# A minibinder for the bS18 alanine N-acetyltransferase

The binder covered a patch of [ribosomal protein bS18]-alanine N-acetyltransferase made of several strands, the loops around them and one side of a helix. This surface mixed hydrophobic side chains with charged and polar ones.

Target sequence: MSATVTLRLATASDLDAIDALETATFPSDAWSREAIASELASAHTHYLVAVDETDAVLGYAGLLAPRGSGQGDIQTIAVAEHARRRGIGATLLDTLLAEARARDAREVFLEVRADNPGAEALYVTRGFERIAVRPAYYQPDGVDAVVMKAELT

Starting binder, 87 residues: GEISEKEREKMERLAGLFKKQGKPSAEIIEELANEAKSLKEFALKAVEAMKDKLDETTRKRIENYAPFLDDDAIFNQMERLIRLLPR

This is the structural model for those sequences.
Amino acid sequence: MSATVTLRLATASDLDAIDALETATFPSDAWSREAIASELASAHTHYLVAVDETDAVLGYAGLLAPRGSGQGDIQTIAVAEHARRRGIGATLLDTLLAEARARDAREVFLEVRADNPGAEALYVTRGFERIAVRPAYYQPDGVDAVVMKAELT
Amino acid sequence: GEISEKEREKMERLAGLFKKQGKPSAEIIEELANEAKSLKEFALKAVEAMKDKLDETTRKRIENYAPFLDDDAIFNQMERLIRLLPR
């Protein structure tokens, strides 16, 4: 019934919902609304929303993968608290990795908070491995950032 | 390259964020904003000036992206970087 989740490209009409979810998910390091709008409009990115049957946004994710660069970055993945543990994050990630492959990216990078081992575990199952640690990168709480990379074939 | 008014505004906004947030090398970044002939040149020089605060992988990723990005995308990547840098 309300268990159906659909992924689609994010558009400018999703900006309010994405901004709200970004602020709720990353209260100390959220992107500005203007930056989000610019990334949604960019030819170099690929932003998705996960929506329910009413088109309500349950999550979103974004890839930066400029064609010709050979690389991509998973810039963000966020799922609303009430929608977590339904595989939405994994589905968003898998769809972005497929897009990175379609753009001929040979490697994809991301950063994950060290205090989020569940997210790191998901990334490991998708072929990401740690390549660096930035101590006390996230402020003001002083959490390390773990930089991870996956090679795409 | 001739610098557009919007491009200079973006450089000034980024340099202002460095200074306002107390980020390292703010004086060098401000000087780079005054001297750079493009937003791309500014971004690359700023990343180099911050190399002691960035892991080599992050620096190289930004350098690899820069030839393929327009000014709005460069601004966004720099703004994201500034917000995440330690003080």

All structures and outcomes described here were computed from a structural model, so they are plausible predictions that no experiment has checked. Each variant carried one substitution and was compared with the parent, the best design at that point.

## Binder helix 4 and the adjoining loop

Arg61 to Gln, in helix 4, was predicted to be neutral. The arginine had formed salt bridges with target Asp73 and Glu111, made a backbone hydrogen bond with Gln71 and rested on Phe109, but it also lay near the positive Arg134. Glutamine kept the Phe109 contact and hydrogen-bonded to target Arg134. Relief from charge repulsion may have offset the lost bonds. The parent kept Arg61.

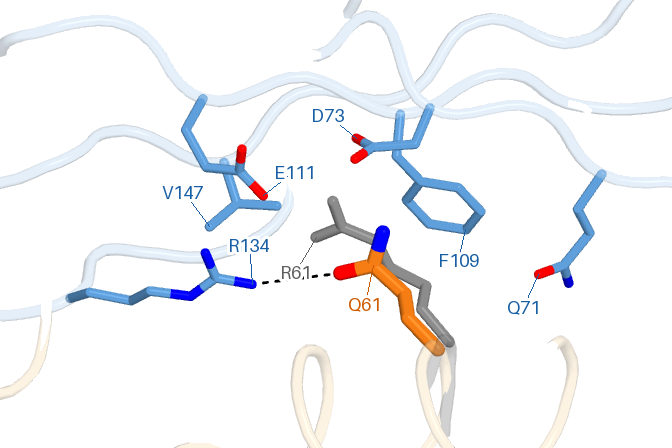
Binder Arg61 (gray) to Gln (orange), with target residues in blue, including Asp73, Phe109, Glu111 and Arg134. The close-ups each come from a single predicted structure, whose polar contacts are dashed; the text follows the consensus of the predictions, so the two can differ.

Arg61 to Tyr was predicted to be strongly deleterious. The binder could not be placed reliably, so there were no new contacts to compare. A rigid ring may have fitted poorly in a space that accepted flexible arginine and glutamine.

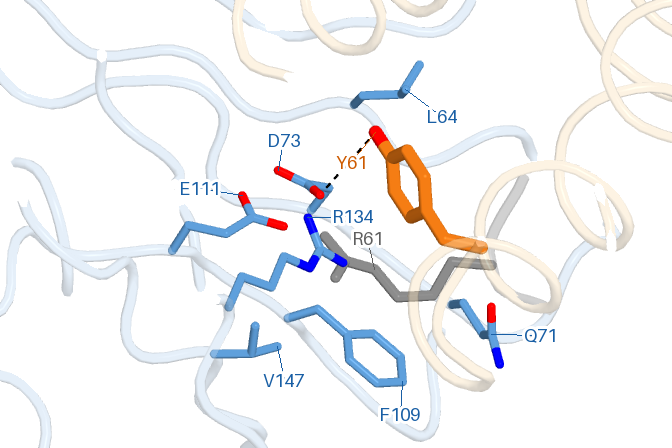
Binder Arg61 to Tyr, with target Gln71, Asp73, Phe109 and Glu111.

In the loop after helix 4, Phe68 to Tyr gave a neutral prediction. Phenylalanine had lain against target Gly68 and Ser69. Tyrosine kept those contacts, reached target Pro66 and added backbone-mediated hydrogen bonds with His44 and Gly68. The extra contacts brought no evident advantage, and the parent was unchanged.

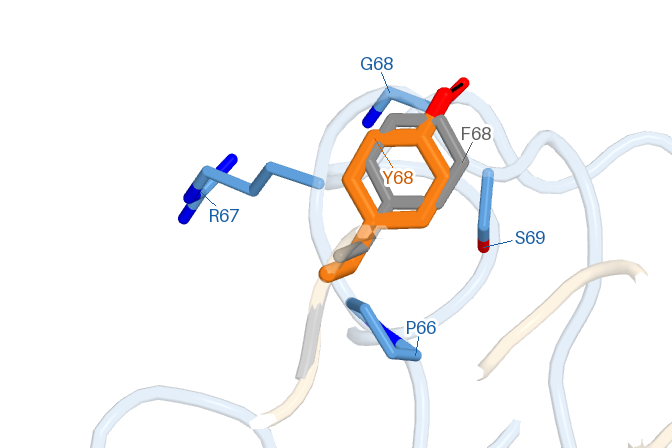
Binder Phe68 to Tyr, beside target Pro66, Arg67, Gly68 and Ser69.

Thr57 to Val, in helix 4, was also predicted to be neutral and was not kept. Both side chains sat against target Phe109 and Ile131. Valine has nearly the shape of threonine but lacks its hydroxyl, which suggested that the hydroxyl contributed little here.

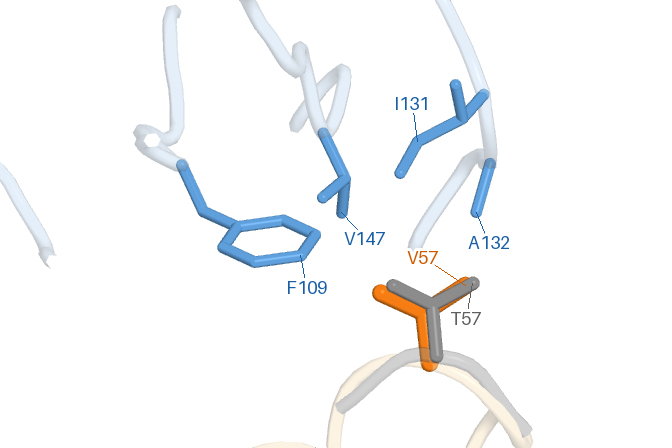
Binder Thr57 to Val, with target Phe109, Ile131, Ala132 and Val147.

## The contact faces of binder helices 4 and 5

Leu84 to Glu, in helix 5, was predicted to be beneficial, and this variant became the parent. Both residues leaned on target Tyr137. Elsewhere, a hydrogen bond to target Glu39 passed from binder Asn76 to Gln77. Glutamate can pack through its methylene groups while offering its charge to water, but the contacts did not clearly explain the gain.

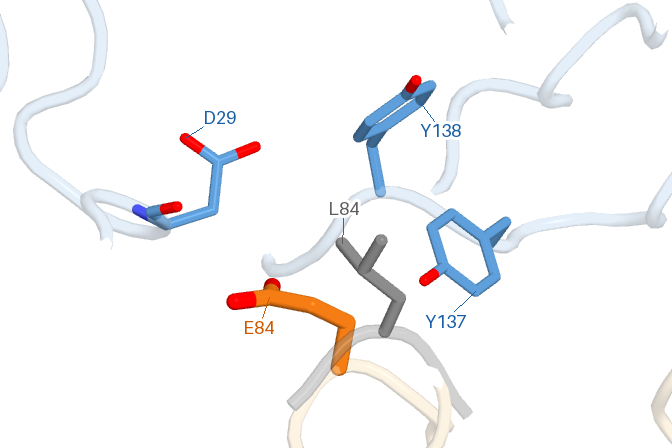
Binder Leu84 to Glu, with target Asp29, Tyr137 and Tyr138.

For Arg61 to Trp, the prediction was strongly deleterious. Where arginine had paired with target Asp73 and Glu111, tryptophan left no trustworthy arrangement of the complex. Together with the tyrosine variant, this suggested that the site could not accommodate a bulky aromatic group.

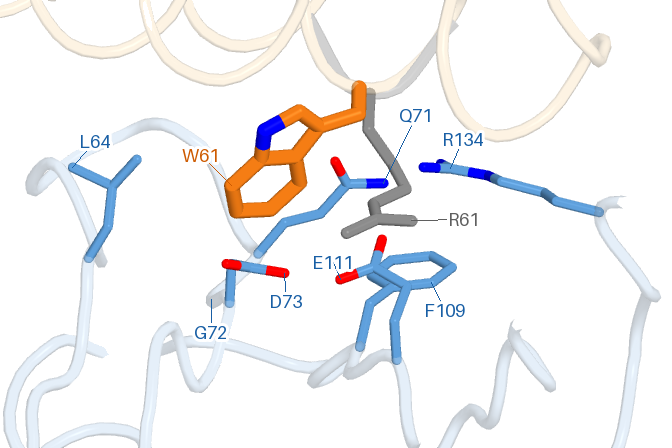
Binder Arg61 to Trp, with target Asp73, Phe109, Glu111 and Arg134.

Changing Thr58 to Lys in helix 4 was predicted to be neutral. Threonine had packed against target Arg134 and hydrogen-bonded to it, whereas lysine only grazed it. Binder Asp55 gained packing against that arginine, perhaps compensating. Thr58 stayed in the parent.

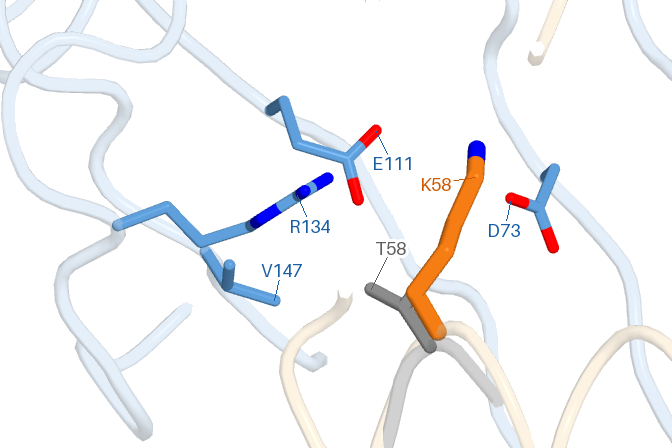
Binder Thr58 to Lys, with target Asp73, Glu111, Arg134 and Val147.

Gln77 to Asn, in helix 5, was predicted to be deleterious. Glutamine had hydrogen-bonded to target Glu39 and Gln75 while lying against Leu64. Asparagine made only marginal contact with Leu64 and Gln75. It carries the same amide on a chain one methylene shorter, so the likely problem was reach.

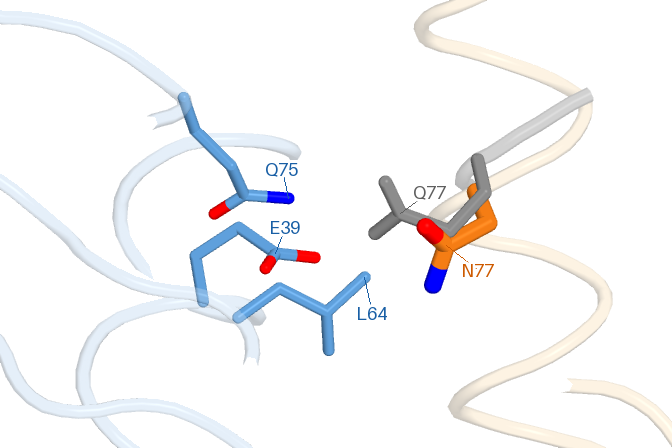
Binder Gln77 to Asn, with target Glu39, Leu64 and Gln75.

A deleterious effect was predicted for Thr57 to Phe. In this parent, threonine touched target Ile131, whereas the ring met Phe109 and Val147. Binder Thr58 lost its packing against target Arg134, and binder Gln77 lost its hydrogen bond to target Glu39. Since valine had been tolerated, size seemed a likelier cause than hydrophobicity.

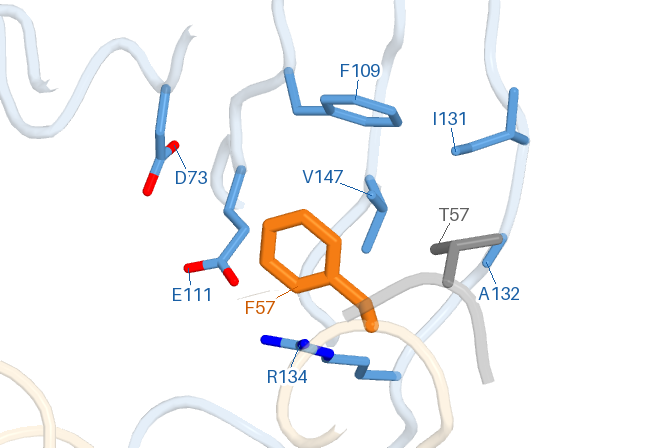
Binder Thr57 to Phe, with target Phe109, Ile131, Arg134 and Val147.

## The binder's connecting loop and its flanking helices

Leu69 to Lys, in the loop between helices 4 and 5, was predicted to be strongly deleterious. Leucine had nestled against target His44 and Pro66, and the lysine variant had no dependable placement on the target. Putting a charge into this packed site probably cost hydration without supplying a partner.

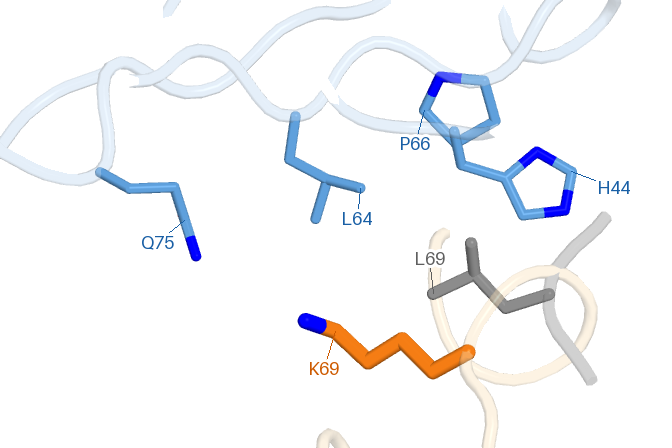
Binder Leu69 to Lys, with target His44, Leu64, Pro66 and Gln75.

In helix 5, Leu81 to Arg was predicted to be deleterious. Leucine had made no lasting target contact, while arginine formed salt bridges with target Asp73 and Glu111. However, binder Thr58 lost its hold on target Arg134. The new arginine may have competed for acids already paired with binder Arg61, or leucine may have supported the binder's own fold.

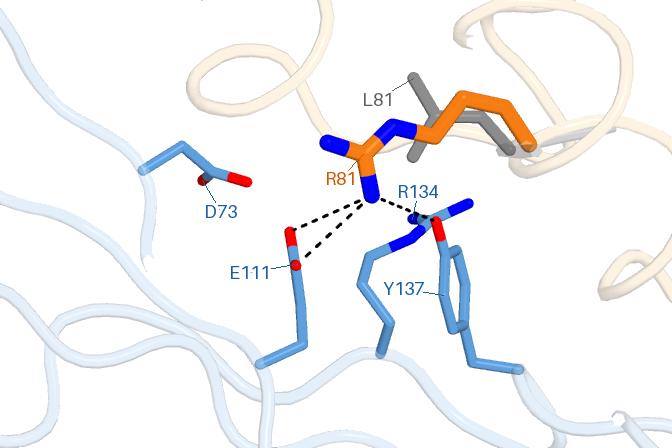
Binder Leu81 to Arg, with target Asp73, Glu111, Arg134 and Tyr137.

Asn76 to His, in the same helix, also drew a deleterious prediction. Asparagine had only brushed target Ser38 and Glu39. Histidine settled against target Glu34 and Ala35, while binder Thr58 lost its packing against target Arg134. These changes offered no clear explanation.

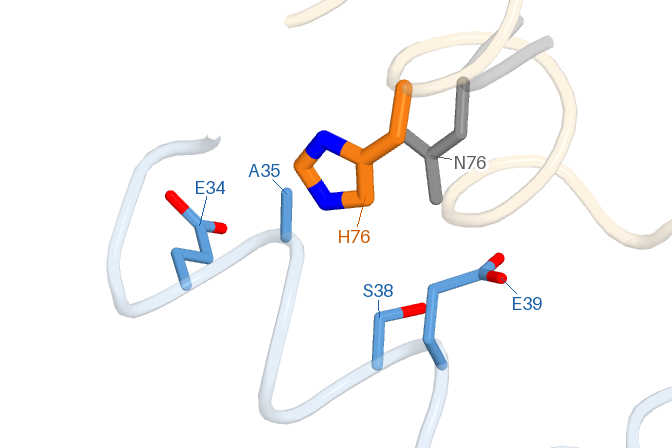
Binder Asn76 to His, with target Glu34, Ala35, Ser38 and Glu39.

Tyr65 to Glu, in helix 4, was predicted to be deleterious. Tyrosine had covered target Leu64, Pro66, Gln71 and Asp73 and hydrogen-bonded to the Asp73 backbone. Glutamate scarcely reached Leu64 and Gln71. Losing the ring's broad packing probably mattered, and a negative charge near target Asp73 may have added to the cost.

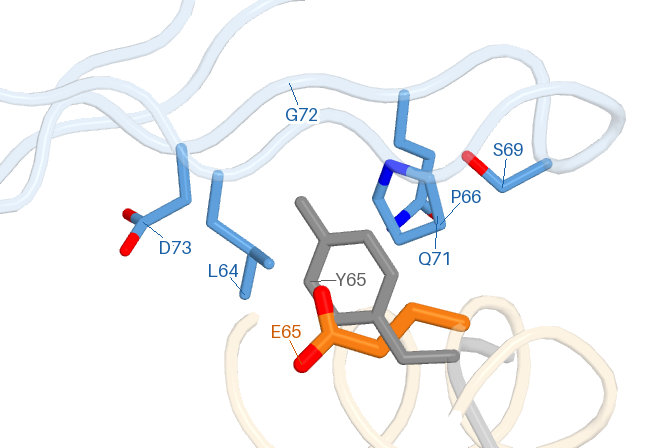
Binder Tyr65 to Glu, with target Leu64, Pro66, Gln71 and Asp73.

Phe68 to Tyr, this time on the parent carrying Glu84, was predicted to be strongly beneficial and was carried forward. Phenylalanine had contacted target Gly68 and Ser69. Tyrosine lay against target His44, Pro66 and Ser69 and hydrogen-bonded to the backbone of Arg67 and Ser69, as its hydroxyl is well suited to do.

The binder also shifted. Its Asp71 gained a hydrogen bond to target Ser42 and contact with His44, and its Ala73 met target Glu39. In exchange, binder Asp55 lost its salt bridge with target Arg134, and binder Thr57 and Thr58 lost packing against target Ile131 and Arg134, respectively. The same substitution had been neutral alongside Leu84, so its benefit appeared to depend on Glu84, possibly through this repositioning.

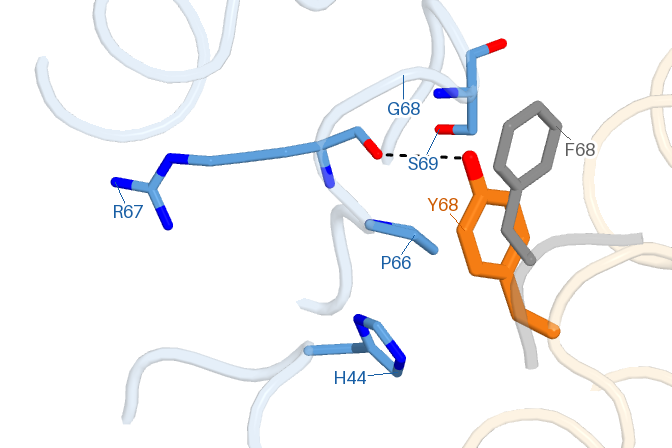
Binder Phe68 to Tyr, with target His44, Pro66, Arg67, Gly68 and Ser69.

## Binder positions outside the contact surface

For Leu81 to Lys, the predicted effect was deleterious. Unlike leucine, which had no persistent target partner, lysine formed a salt bridge with target Glu111, but it also approached the positive Arg134. The binder moved, and its Tyr68 lost contact with target His44 and the hydrogen bond to the Arg67 backbone. As with arginine at this position, new charge pairing apparently did not repay the disturbance.

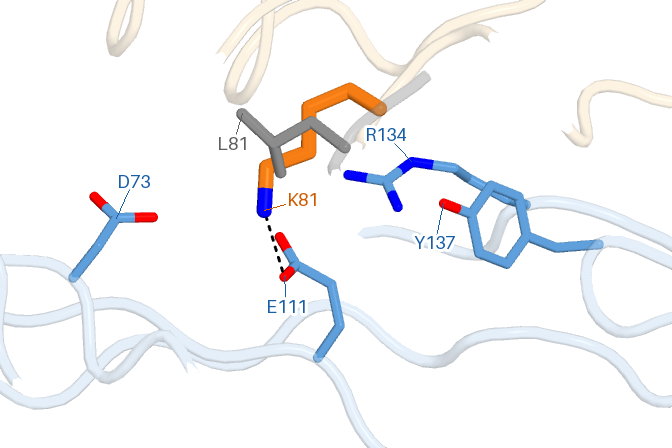
Binder Leu81 to Lys, with the parent overlaid on the new pose, near target Asp73, Glu111, Arg134 and Tyr137.

Pro24 to Val, in an earlier loop, was predicted to be strongly deleterious. Neither residue made sustained contact with the target, yet the binder shifted. It regained contacts with target Ile131 and Arg134, but its Tyr68 lost those with target His44 and Arg67, and its Asp71 lost the hydrogen bond to target Ser42. Proline restricts the backbone, so it may have helped position the interface indirectly.

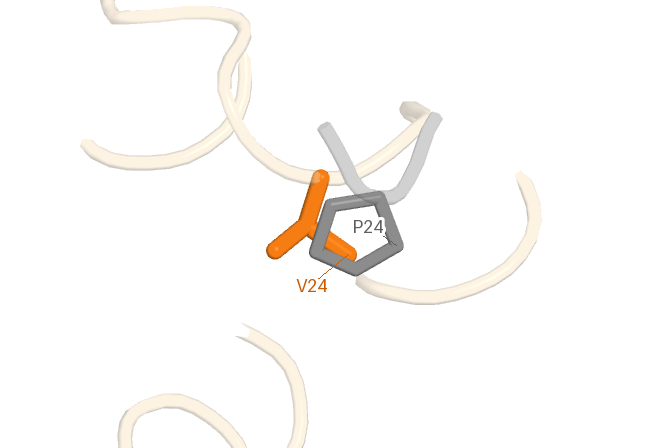
Binder Pro24 to Val, with the parent overlaid on the new pose and no target residue near enough to draw.

## The interface as a whole

The best design combined Leu84 to Glu with Phe68 to Tyr. Together they were predicted to be strongly beneficial relative to the start, and the interface was modelled with confidence.

Final binder: GEISEKEREKMERLAGLFKKQGKPSAEIIEELANEAKSLKEFALKAVEAMKDKLDETTRKRIENYAPYLDDDAIFNQMERLIRELPR

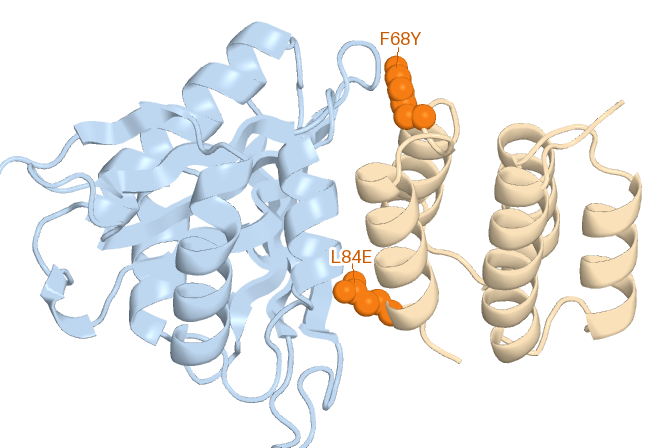
The final complex, with the target in pale blue, the binder in pale orange and its substituted Tyr68 and Glu84 side chains as orange spheres.

The predictions favored aromatic and aliphatic packing around target His44, Leu64 and Pro66, supplied in the final design by binder Tyr65, Tyr68 and Ile74. Tyrosine at 68 also bonded to the target's loop backbone, although its advantage appeared only with glutamate at 84, which lay against target Tyr137.

Over the target strands, the predictions favored long, flexible polar side chains. Binder position 61 accepted arginine or glutamine against target Phe109, and position 77 needed the reach of glutamine to bond with target Gln75. A small branched residue suited position 57, while position 58 tolerated lysine.

The changes to avoid, by these predictions, were aromatic rings at binder positions 57 and 61, glutamate at 65, lysine at 69, histidine at 76 and a shorter amide at 77. Binder Pro24 and Leu81 were better retained despite lacking steady target contacts, even when a positive residue at 81 offered new salt bridges.